The site on this bacterial DUF4440 domain-containing protein poses a problem of mixed chemistry. Phenylalanines and aliphatic side chains from its helices, strands and loops lie among arginines and acidic residues, so a partner has to cover greasy surface while accommodating charges of both signs. Here the partner is a 70-residue minibinder. All structures are computed, and the effect of each change is inferred from those models rather than measured.

Target sequence: MSESFADEAAVLDLWRQLHDAWGRGDADGYAALFTEDADYVVFDGSRLKGRAEIAENHRPLFERFMKGSRLESEPASVRLLAPGVALVHGKGAILMAGQKRPSRGRLSVQTLVAVNREGRWRFTAFQNTRYRPFAQTLLGRVLMLLAPKGPVSVTSSALPARAGDSVSPSR

Starting binder: MSEVDRYRLTFRYIFYFLPFDDEGRSEKKKFLRRKEDRRLFREYLKENRGEFSPEQLAEFESIFDELERE

Backbone model:
């Protein structure tokens, strides 16, 4: 097995550990999978800075409002960018306790960067984005059915208002 | 710093992106069914109204009224 396969397997295992920690409701264990200086951007664009903020902001989720929830994701894609640096793309949803399928509004996509420091892989960047492609919205479906066929440009400003304003990238 | 600021991420995961339709309303009601959870979210709204559209705020008040009648 090449070093590349071993690294990809380790990063996929890190991704699995992230899901396991959420499913256990383990805020400290969830945050420990991130570097001390990690940037964690939630789906409204706000940023949690560092392991301590990640833990403290997820703890109320796990203890109360999302108690018993779990993450359910499609297989992640992993690409090594450099020695000890990996790019991860995820797509999944939070399932609440007792749900068989996620609620329609909770599907999201993720981009993560993992780094290997001193033989240990951890995430150092996390970006979560709500999965609402324009062609799947009610408005987008109507426009695609009625318009002459041609390129359709989808921007953040074209979508109905949602918390966090997802219509255009703002970085 | 208020007690409810520690629930900021929680309330955003639960309420910020749920659709304005019957499924989304039903899910919001599930999270607000406990009286103490409603009290915490009401307190959050007092300090953070600018995070929500007028339409969302009206929906939250409608849900509060419905649950208080139950």
């Amino acid at each position: 097995m090449s070093e590349s396969f071993a690294d990809e397997a380790a990063v996929l295992d890190l991704w699995r550990q992230l899901h396991d920690a959420w499913g256990r409701g383990d805020a400290d264990g969830y945050a420990a999978l991130f570097t001390e200086d990690a940037d964690y951007v939630v789906f409204d664009g706000s940023r949690l800075k560092g392991r301590a903020e990640i833990a403290e902001n997820h703890r109320p989720l796990f203890e109360r409002f999302m108690k018993g929830s779990r993450l359910e994701s499609e297989p992640a894609s992993v690409r090594l960018l450099a020695p000890g640096v990996a790019l991860v793309h995820g797509k999944g949803a939070i399932l609440m306790a007792g749900q068989k399928r996620p609620s329609r509004g909770r599907l999201s996509v993720q981009t993560l960067v993992a780094v290997n420091r001193e033989g240990r892989w951890r995430f150092t960047a996390f970006q979560n984005t709500r999965y609402r492609p324009f062609a799947q919205t009610l408005l987008g479906r109507v426009l695609m059915l009625l318009a002459p066929k041609g390129p359709v440009s989808v921007t953040s400003s074209a979508l109905p208002a949602r918390a966090g304003d997802s219509v255009s990238p703002s970085r | 710093m208020s007690e409810v600021d520690r629930y900021r991420l929680t309330f955003r995961y639960i309420f910020y992106f749920l659709p304005f339709d019957d499924e989304g309303r039903s899910e919001k009601k599930k999270f607000l069914r406990r009286k103490e959870d409603r009290r915490l979210f009401r307190e959050y709204l007092k300090e953070n109204r600018g995070e929500f559209s007028p339409e969302q705020l009206a929906e939250f008040e409608s849900i509060f009224d419905e649950l208080e009648r139950e």

The binder's first helix supplies most of the contacts, lying against the target's V42, F43, D44, L61 and F65. Its second helix reaches the target loop around R106, and its third meets the target's R64.

The first candidate is F31N, replacing a ring in the binder's second helix that rests on the target's F65 and M96. Computed binding is essentially unchanged, and the starting design is kept. The asparagine only grazes those two residues, which suggests that this packing contributes little in the starting pose.

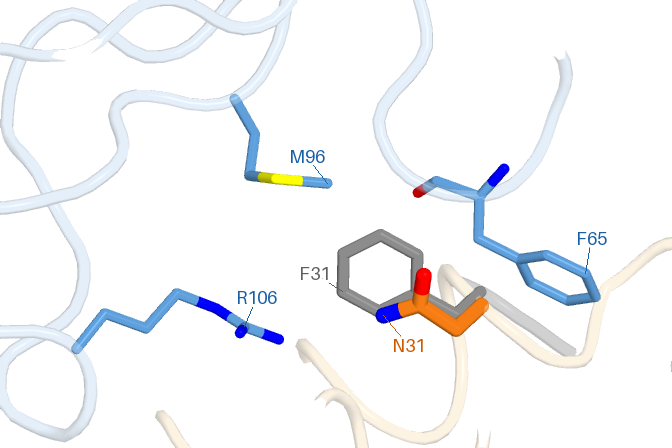
F31N beside target F65, M96 and R106, with the old side chain gray, the new one orange and target residues blue. These views use one predicted model apiece and draw its polar contacts as dashes; a bond that most other predictions lack is treated as absent in the text.

R6M/E27D alters two charged positions. In the first helix, R6 brushes the target's E56, P60 and E63, while in the second, E27 forms a hydrogen bond to target S103 and a salt bridge with R106. The pair is expected to reduce affinity and is dropped. The model cannot place this binder confidently, so lost charge and a shortened acid both remain possible causes.

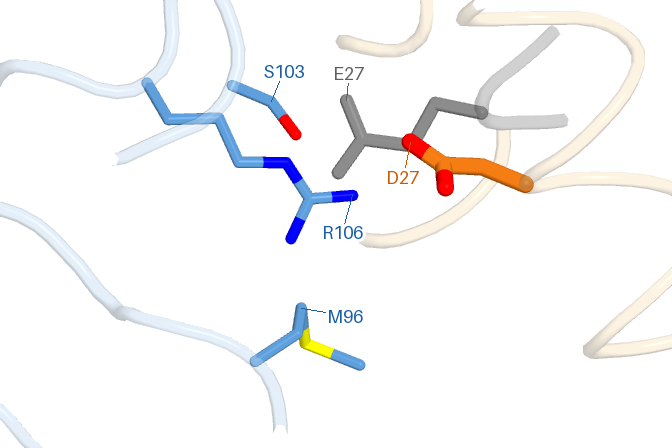
E27D with target M96, S103 and R106.

Next comes R12S/D37E. The binder's R12, in the first helix, pairs with target D44, and D37, in the third, pairs with target R64 and touches F65. This candidate is predicted to bind far better and becomes the best design so far. The pose shifts: S12 nestles against target V42, F43 and D44 and hydrogen-bonds to the F43 backbone, while E37 retains the R64 bridge. The binder's M1 and D5 gain contacts with the target helix bearing E53, E56 and N57, although F11, E27 and F31 each lose one elsewhere. A small serine plausibly lets the helix settle closer, but the two changes cannot be credited separately.

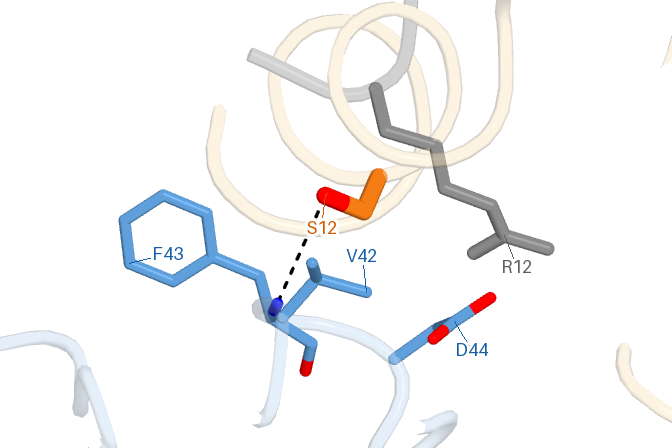
R12S with target V42, F43 and D44.

In this new pose the binder's R6 forms a salt bridge with target E56, and R6K keeps its positive charge. Computed binding goes down, so arginine stays. The lysine merely skims target E56, N57 and P60, perhaps because a single amine holds the carboxylate less well than arginine's longer, forked side chain.

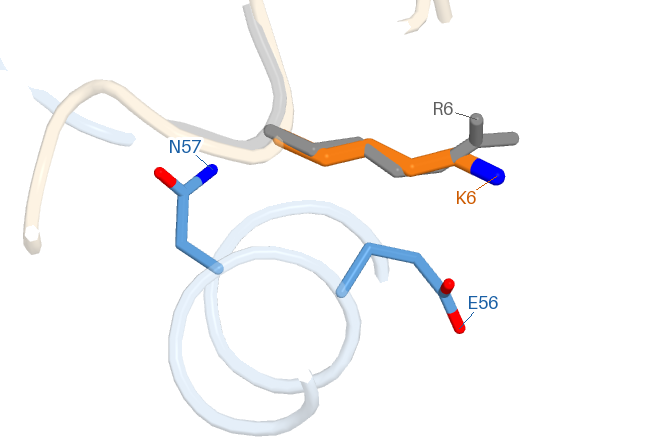
R6K with target E56 and N57.

R6K/Y16D combines that change at the E56 bridge with replacement of a first-helix tyrosine lying on target D44. The candidate is predicted to bind much worse and is discarded. D16 gains a salt bridge to target R130 but sits close to the like charge of D44, and the binder's M1 and D5 lose their holds. Since the loss exceeds that of R6K alone, repulsion and the missing ring probably outweigh the new bridge.

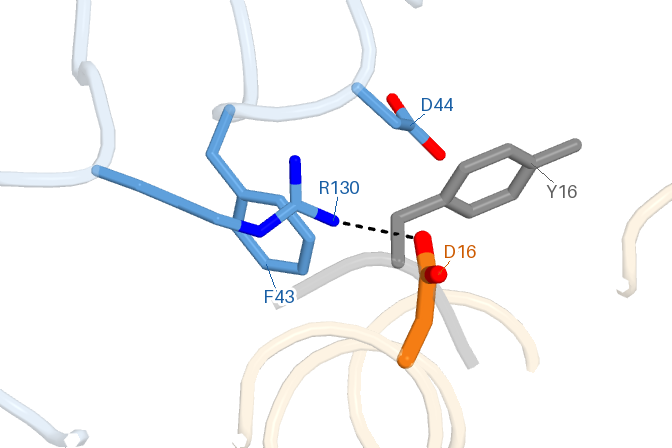
Y16D with target F43, D44 and R130.

R6K/F17Q pairs the same lysine with a change at the end of the first helix, where F17 contacts target F43, R106, L107 and R130. Together they are predicted to be harmless, though they do not displace the best design so far. K6 again lacks the E56 bridge, while Q17 stays against F43 and R106 and hydrogen-bonds to the backbone of R106 and L107. Those bonds may offset the lysine's cost, but F17Q is not tested alone.

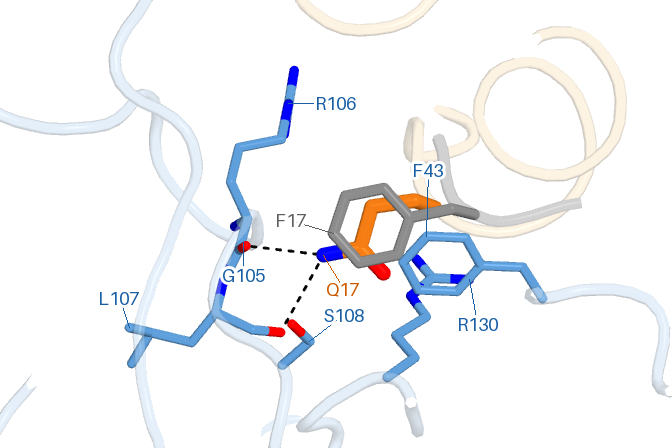
F17Q with target F43, G105, R106, L107, S108 and R130.

L18M changes the binder loop just beyond that helix, where leucine leans on target R106. Computed binding holds steady and leucine is retained. Methionine makes the same contact, as one might expect of a similarly sized nonpolar chain lying along an arginine.

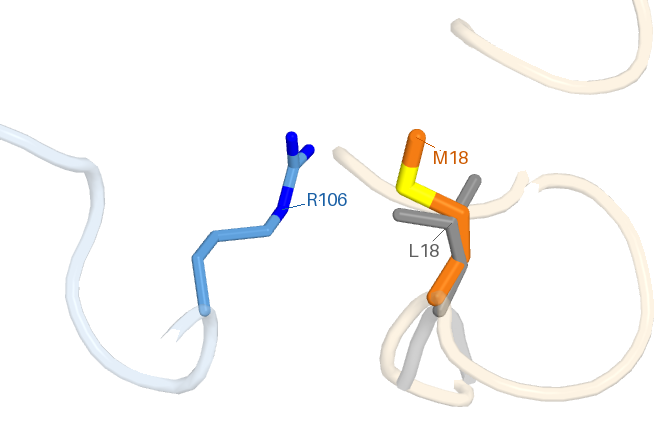
L18M with target R106.

In R8Y/E27D, the first helix's R8 starts with a backbone hydrogen bond to target N57, and E27 with its bridge to target R106. A large drop in affinity is predicted, and neither change is kept. There is no reliable pose to inspect. E27D has now appeared in two such candidates, so the shorter acid is suspect, though each time it has company.

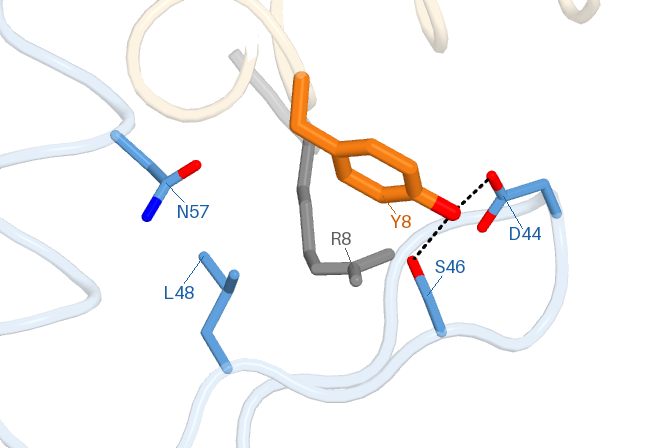
R8Y with target D44, S46, L48 and N57.

I14V/L18Q trims a first-helix isoleucine touching target F65 and makes the loop residue on target R106 polar. This is expected to enhance affinity, and it becomes the best design so far. V14 still meets F65, Q18 has only slight contact with R106 and R130, and the binder's Y13 picks up target W22 and L61. The smaller valine may give the neighbouring tyrosine room to settle.

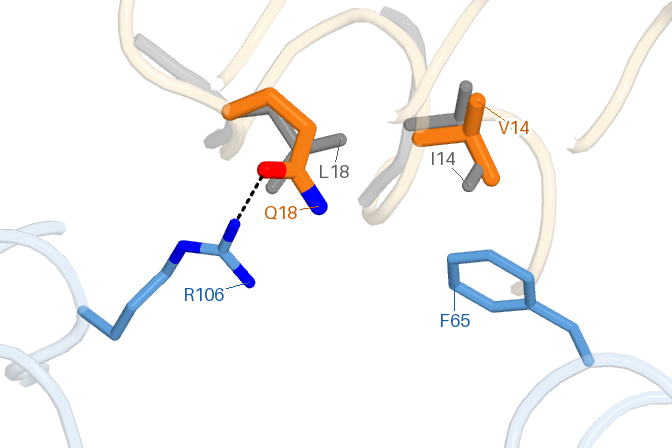
L18Q and I14V with target F65 and R106.

Q18L then restores leucine in place of the glutamine that skirts target R106 and R130. Computed binding goes up again, and this version is carried forward. L18 lies against R106 and makes a backbone hydrogen bond to R130, and the binder's P19 joins it on R106. Nonpolar contact apparently suits this spot. With leucine back, the net change over these two steps is I14V alone, so the valine earns credit for that gain.

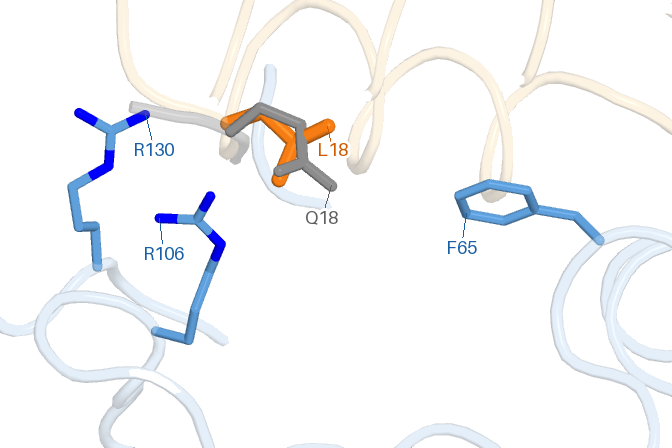
Q18L with target F65, R106 and R130.

T10A shrinks a first-helix threonine that sits against target L61 and F65. It is predicted to be very harmful and is rejected. Alanine still touches both residues, and the binder's R8 loses a bridge to target E53, but these contacts hardly explain so large an effect. Threonine's branched shape may fill the space more snugly.

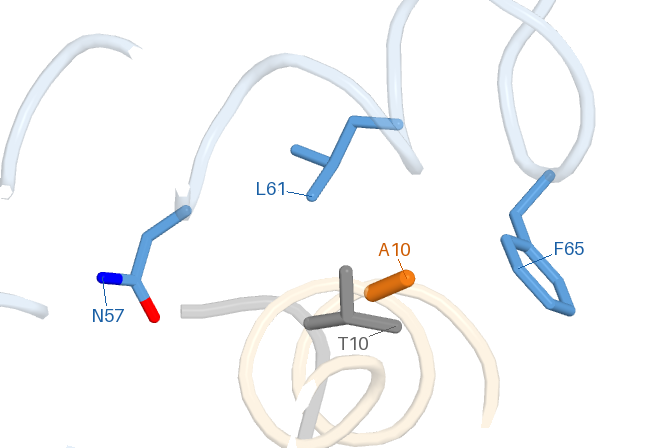
T10A with target N57, L61 and F65.

F31Y adds a hydroxyl to the binder ring that now contacts only F65 on the target. Computed binding falls sharply, with no confident placement of the binder, so phenylalanine stays. Asparagine was tolerated here in the starting pose, so polarity alone is an unlikely explanation. The extra length may be hard to fit.

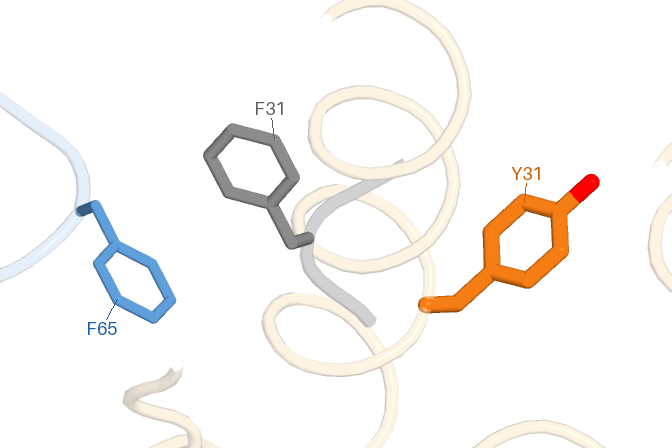
F31Y, laid onto the earlier design's pose, with target F65.

By now the binder's R8 hydrogen-bonds to the backbone of target R47, touches L48 and bridges to E53, while its own backbone bonds to N57. R8L is predicted to make little difference and is not adopted. Only the N57 bond survives, while the binder's F17 gains contacts with target S108 and R132. The arginine's side-chain interactions look useful in the model but seem dispensable.

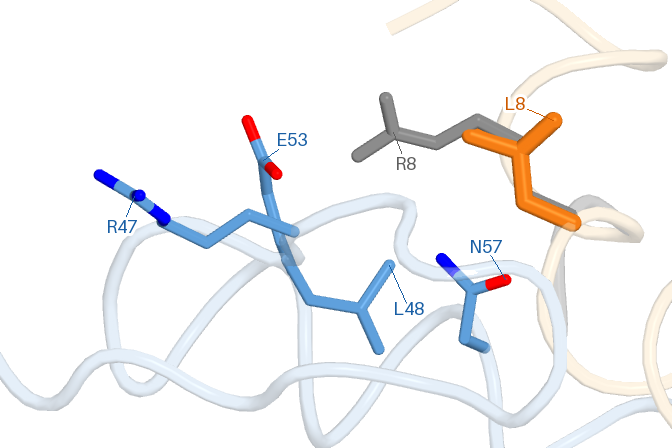
R8L with target R47, L48, E53 and N57.

Y7I/T10G changes two first-helix residues, the tyrosine on target P60 and the threonine on L61 and F65. The result is predicted to bind far worse and is set aside. The pose moves, I7 barely reaches F65, and G10 has little hold on L61 or F65. Glycine removes packing and tends to destabilize helices, which fits the alanine result, though losing the tyrosine may also matter.

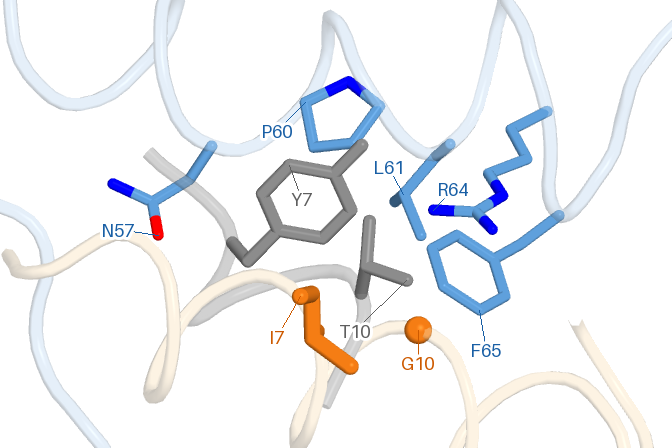
T10G and Y7I with target N57, P60, L61, R64 and F65.

L18F puts a ring where the binder's leucine contacts target R106 and bonds through its backbone to R130. This is expected to reduce affinity, so leucine remains. F18 reaches target F65 as well as R106, but the R130 bond disappears, as do the salt bridges from the binder's E27 to R106 and R8 to E53. The ring is probably too bulky for a place that accepts leucine or methionine.

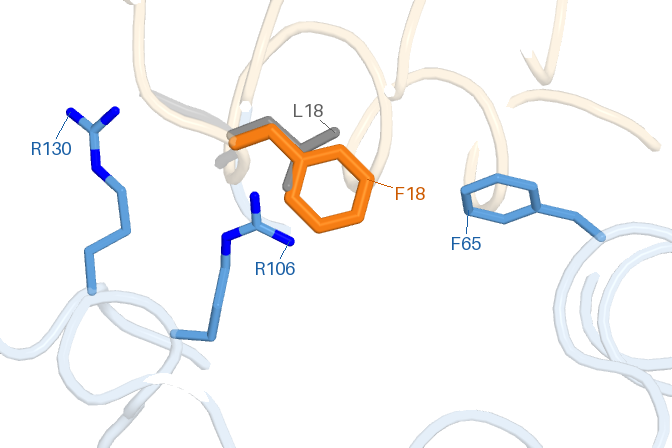
L18F with target F65, R106 and R130.

T10S/S12A removes a methyl from the binder residue on target L61 and F65, and a hydroxyl from the one on V42, F43 and D44. Computed binding drops steeply, and the pair is not kept. S10 hydrogen-bonds to the L61 backbone and still touches F65, A12 retains only F43, and the binder's M1 and D5 lose their contacts. Either change could be responsible, although every candidate with a smaller residue at position 10 has fared badly.

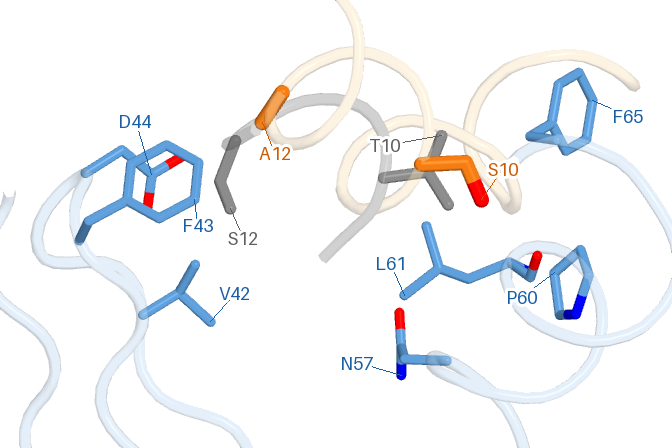
T10S and S12A with target V42, F43, D44, N57, P60, L61 and F65.

Y7V/L9W replaces the binder's tyrosine on target P60 and its neighbouring leucine, which is tucked among target V42, N57, H58 and L61. It is expected to reduce affinity greatly and is abandoned. No dependable pose emerges. Tryptophan may overfill the leucine's enclosed position, but its effect cannot be separated from that of Y7V.

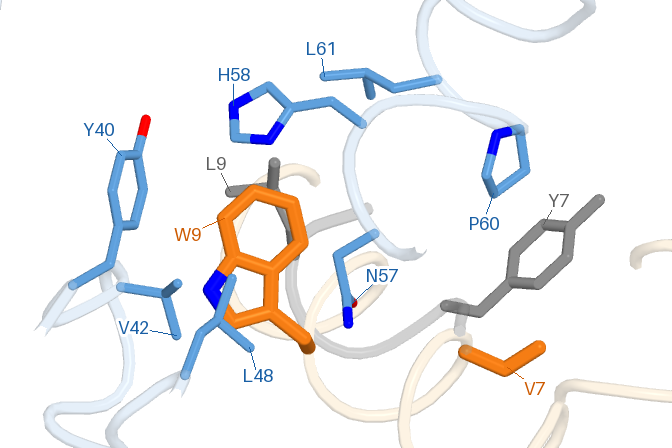
L9W and Y7V, laid onto the earlier design's pose, with target Y40, V42, L48, N57, H58, P60 and L61.

In Y16F/E51K, the binder's Y16 starts against target F43 and D44, with a backbone bond to R130, while E51 in the third helix has no stable target contact. The combination is predicted to be neutral and is not taken forward. F16 keeps the packing without the R130 bond, and K51 forms a salt bridge with D44. The hydroxyl seems unnecessary, unless the new bridge masks its loss.

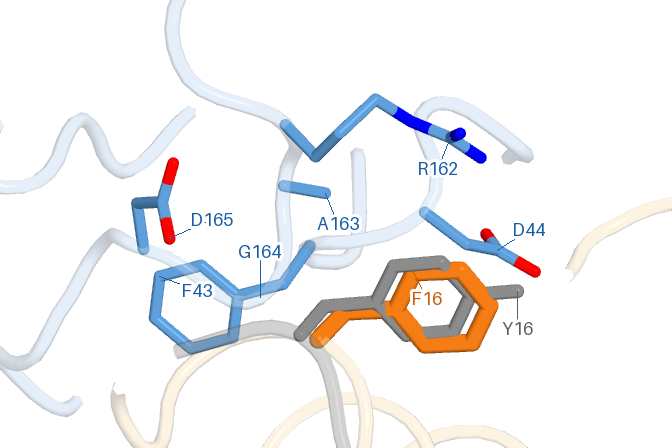
Y16F with target F43, D44, R162, A163, G164 and D165.

The best design overall is the one reached with Q18L, which differs from the start by R12S/I14V/D37E. It is predicted to bind far better than the starting design, with a confidently modelled interface.

Final binder: MSEVDRYRLTFSYVFYFLPFDDEGRSEKKKFLRRKEERRLFREYLKENRGEFSPEQLAEFESIFDELERE

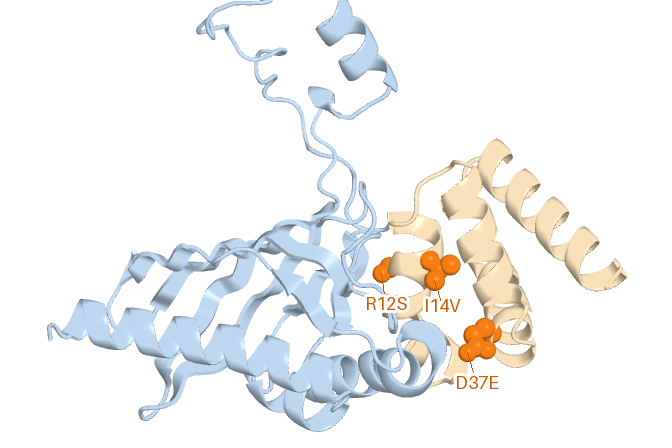
The final complex, with the target pale blue, the binder pale orange and side chains that differ from the start as orange spheres.

The predictions favor a first helix whose side chains fit the target closely. Binder L9 sits among target V42, N57, H58 and L61, T10 and V14 lie against F65, and a small serine at 12 meets V42, F43 and D44. Rings at binder positions 7, 13, 16 and 17 cover target P60, F43 and their neighbours, though 17 may also accept a hydrogen-bonding glutamine. Position 18 favors a medium-sized nonpolar chain against target R106.

Around this core, the models favor arginine at binder position 6 for target E56, and the best design has glutamates at 27 and 37 for target R106 and R64, although neither glutamate is tested alone. They disfavor shrinking T10, lysine at 6, phenylalanine at 18 and tyrosine at 31. On the weaker evidence of paired changes, they also argue against an acid at 16 beside target D44, aspartate at 27 and tryptophan at 9. Throughout, side-chain fit appears to be a better guide to predicted affinity than adding salt bridges.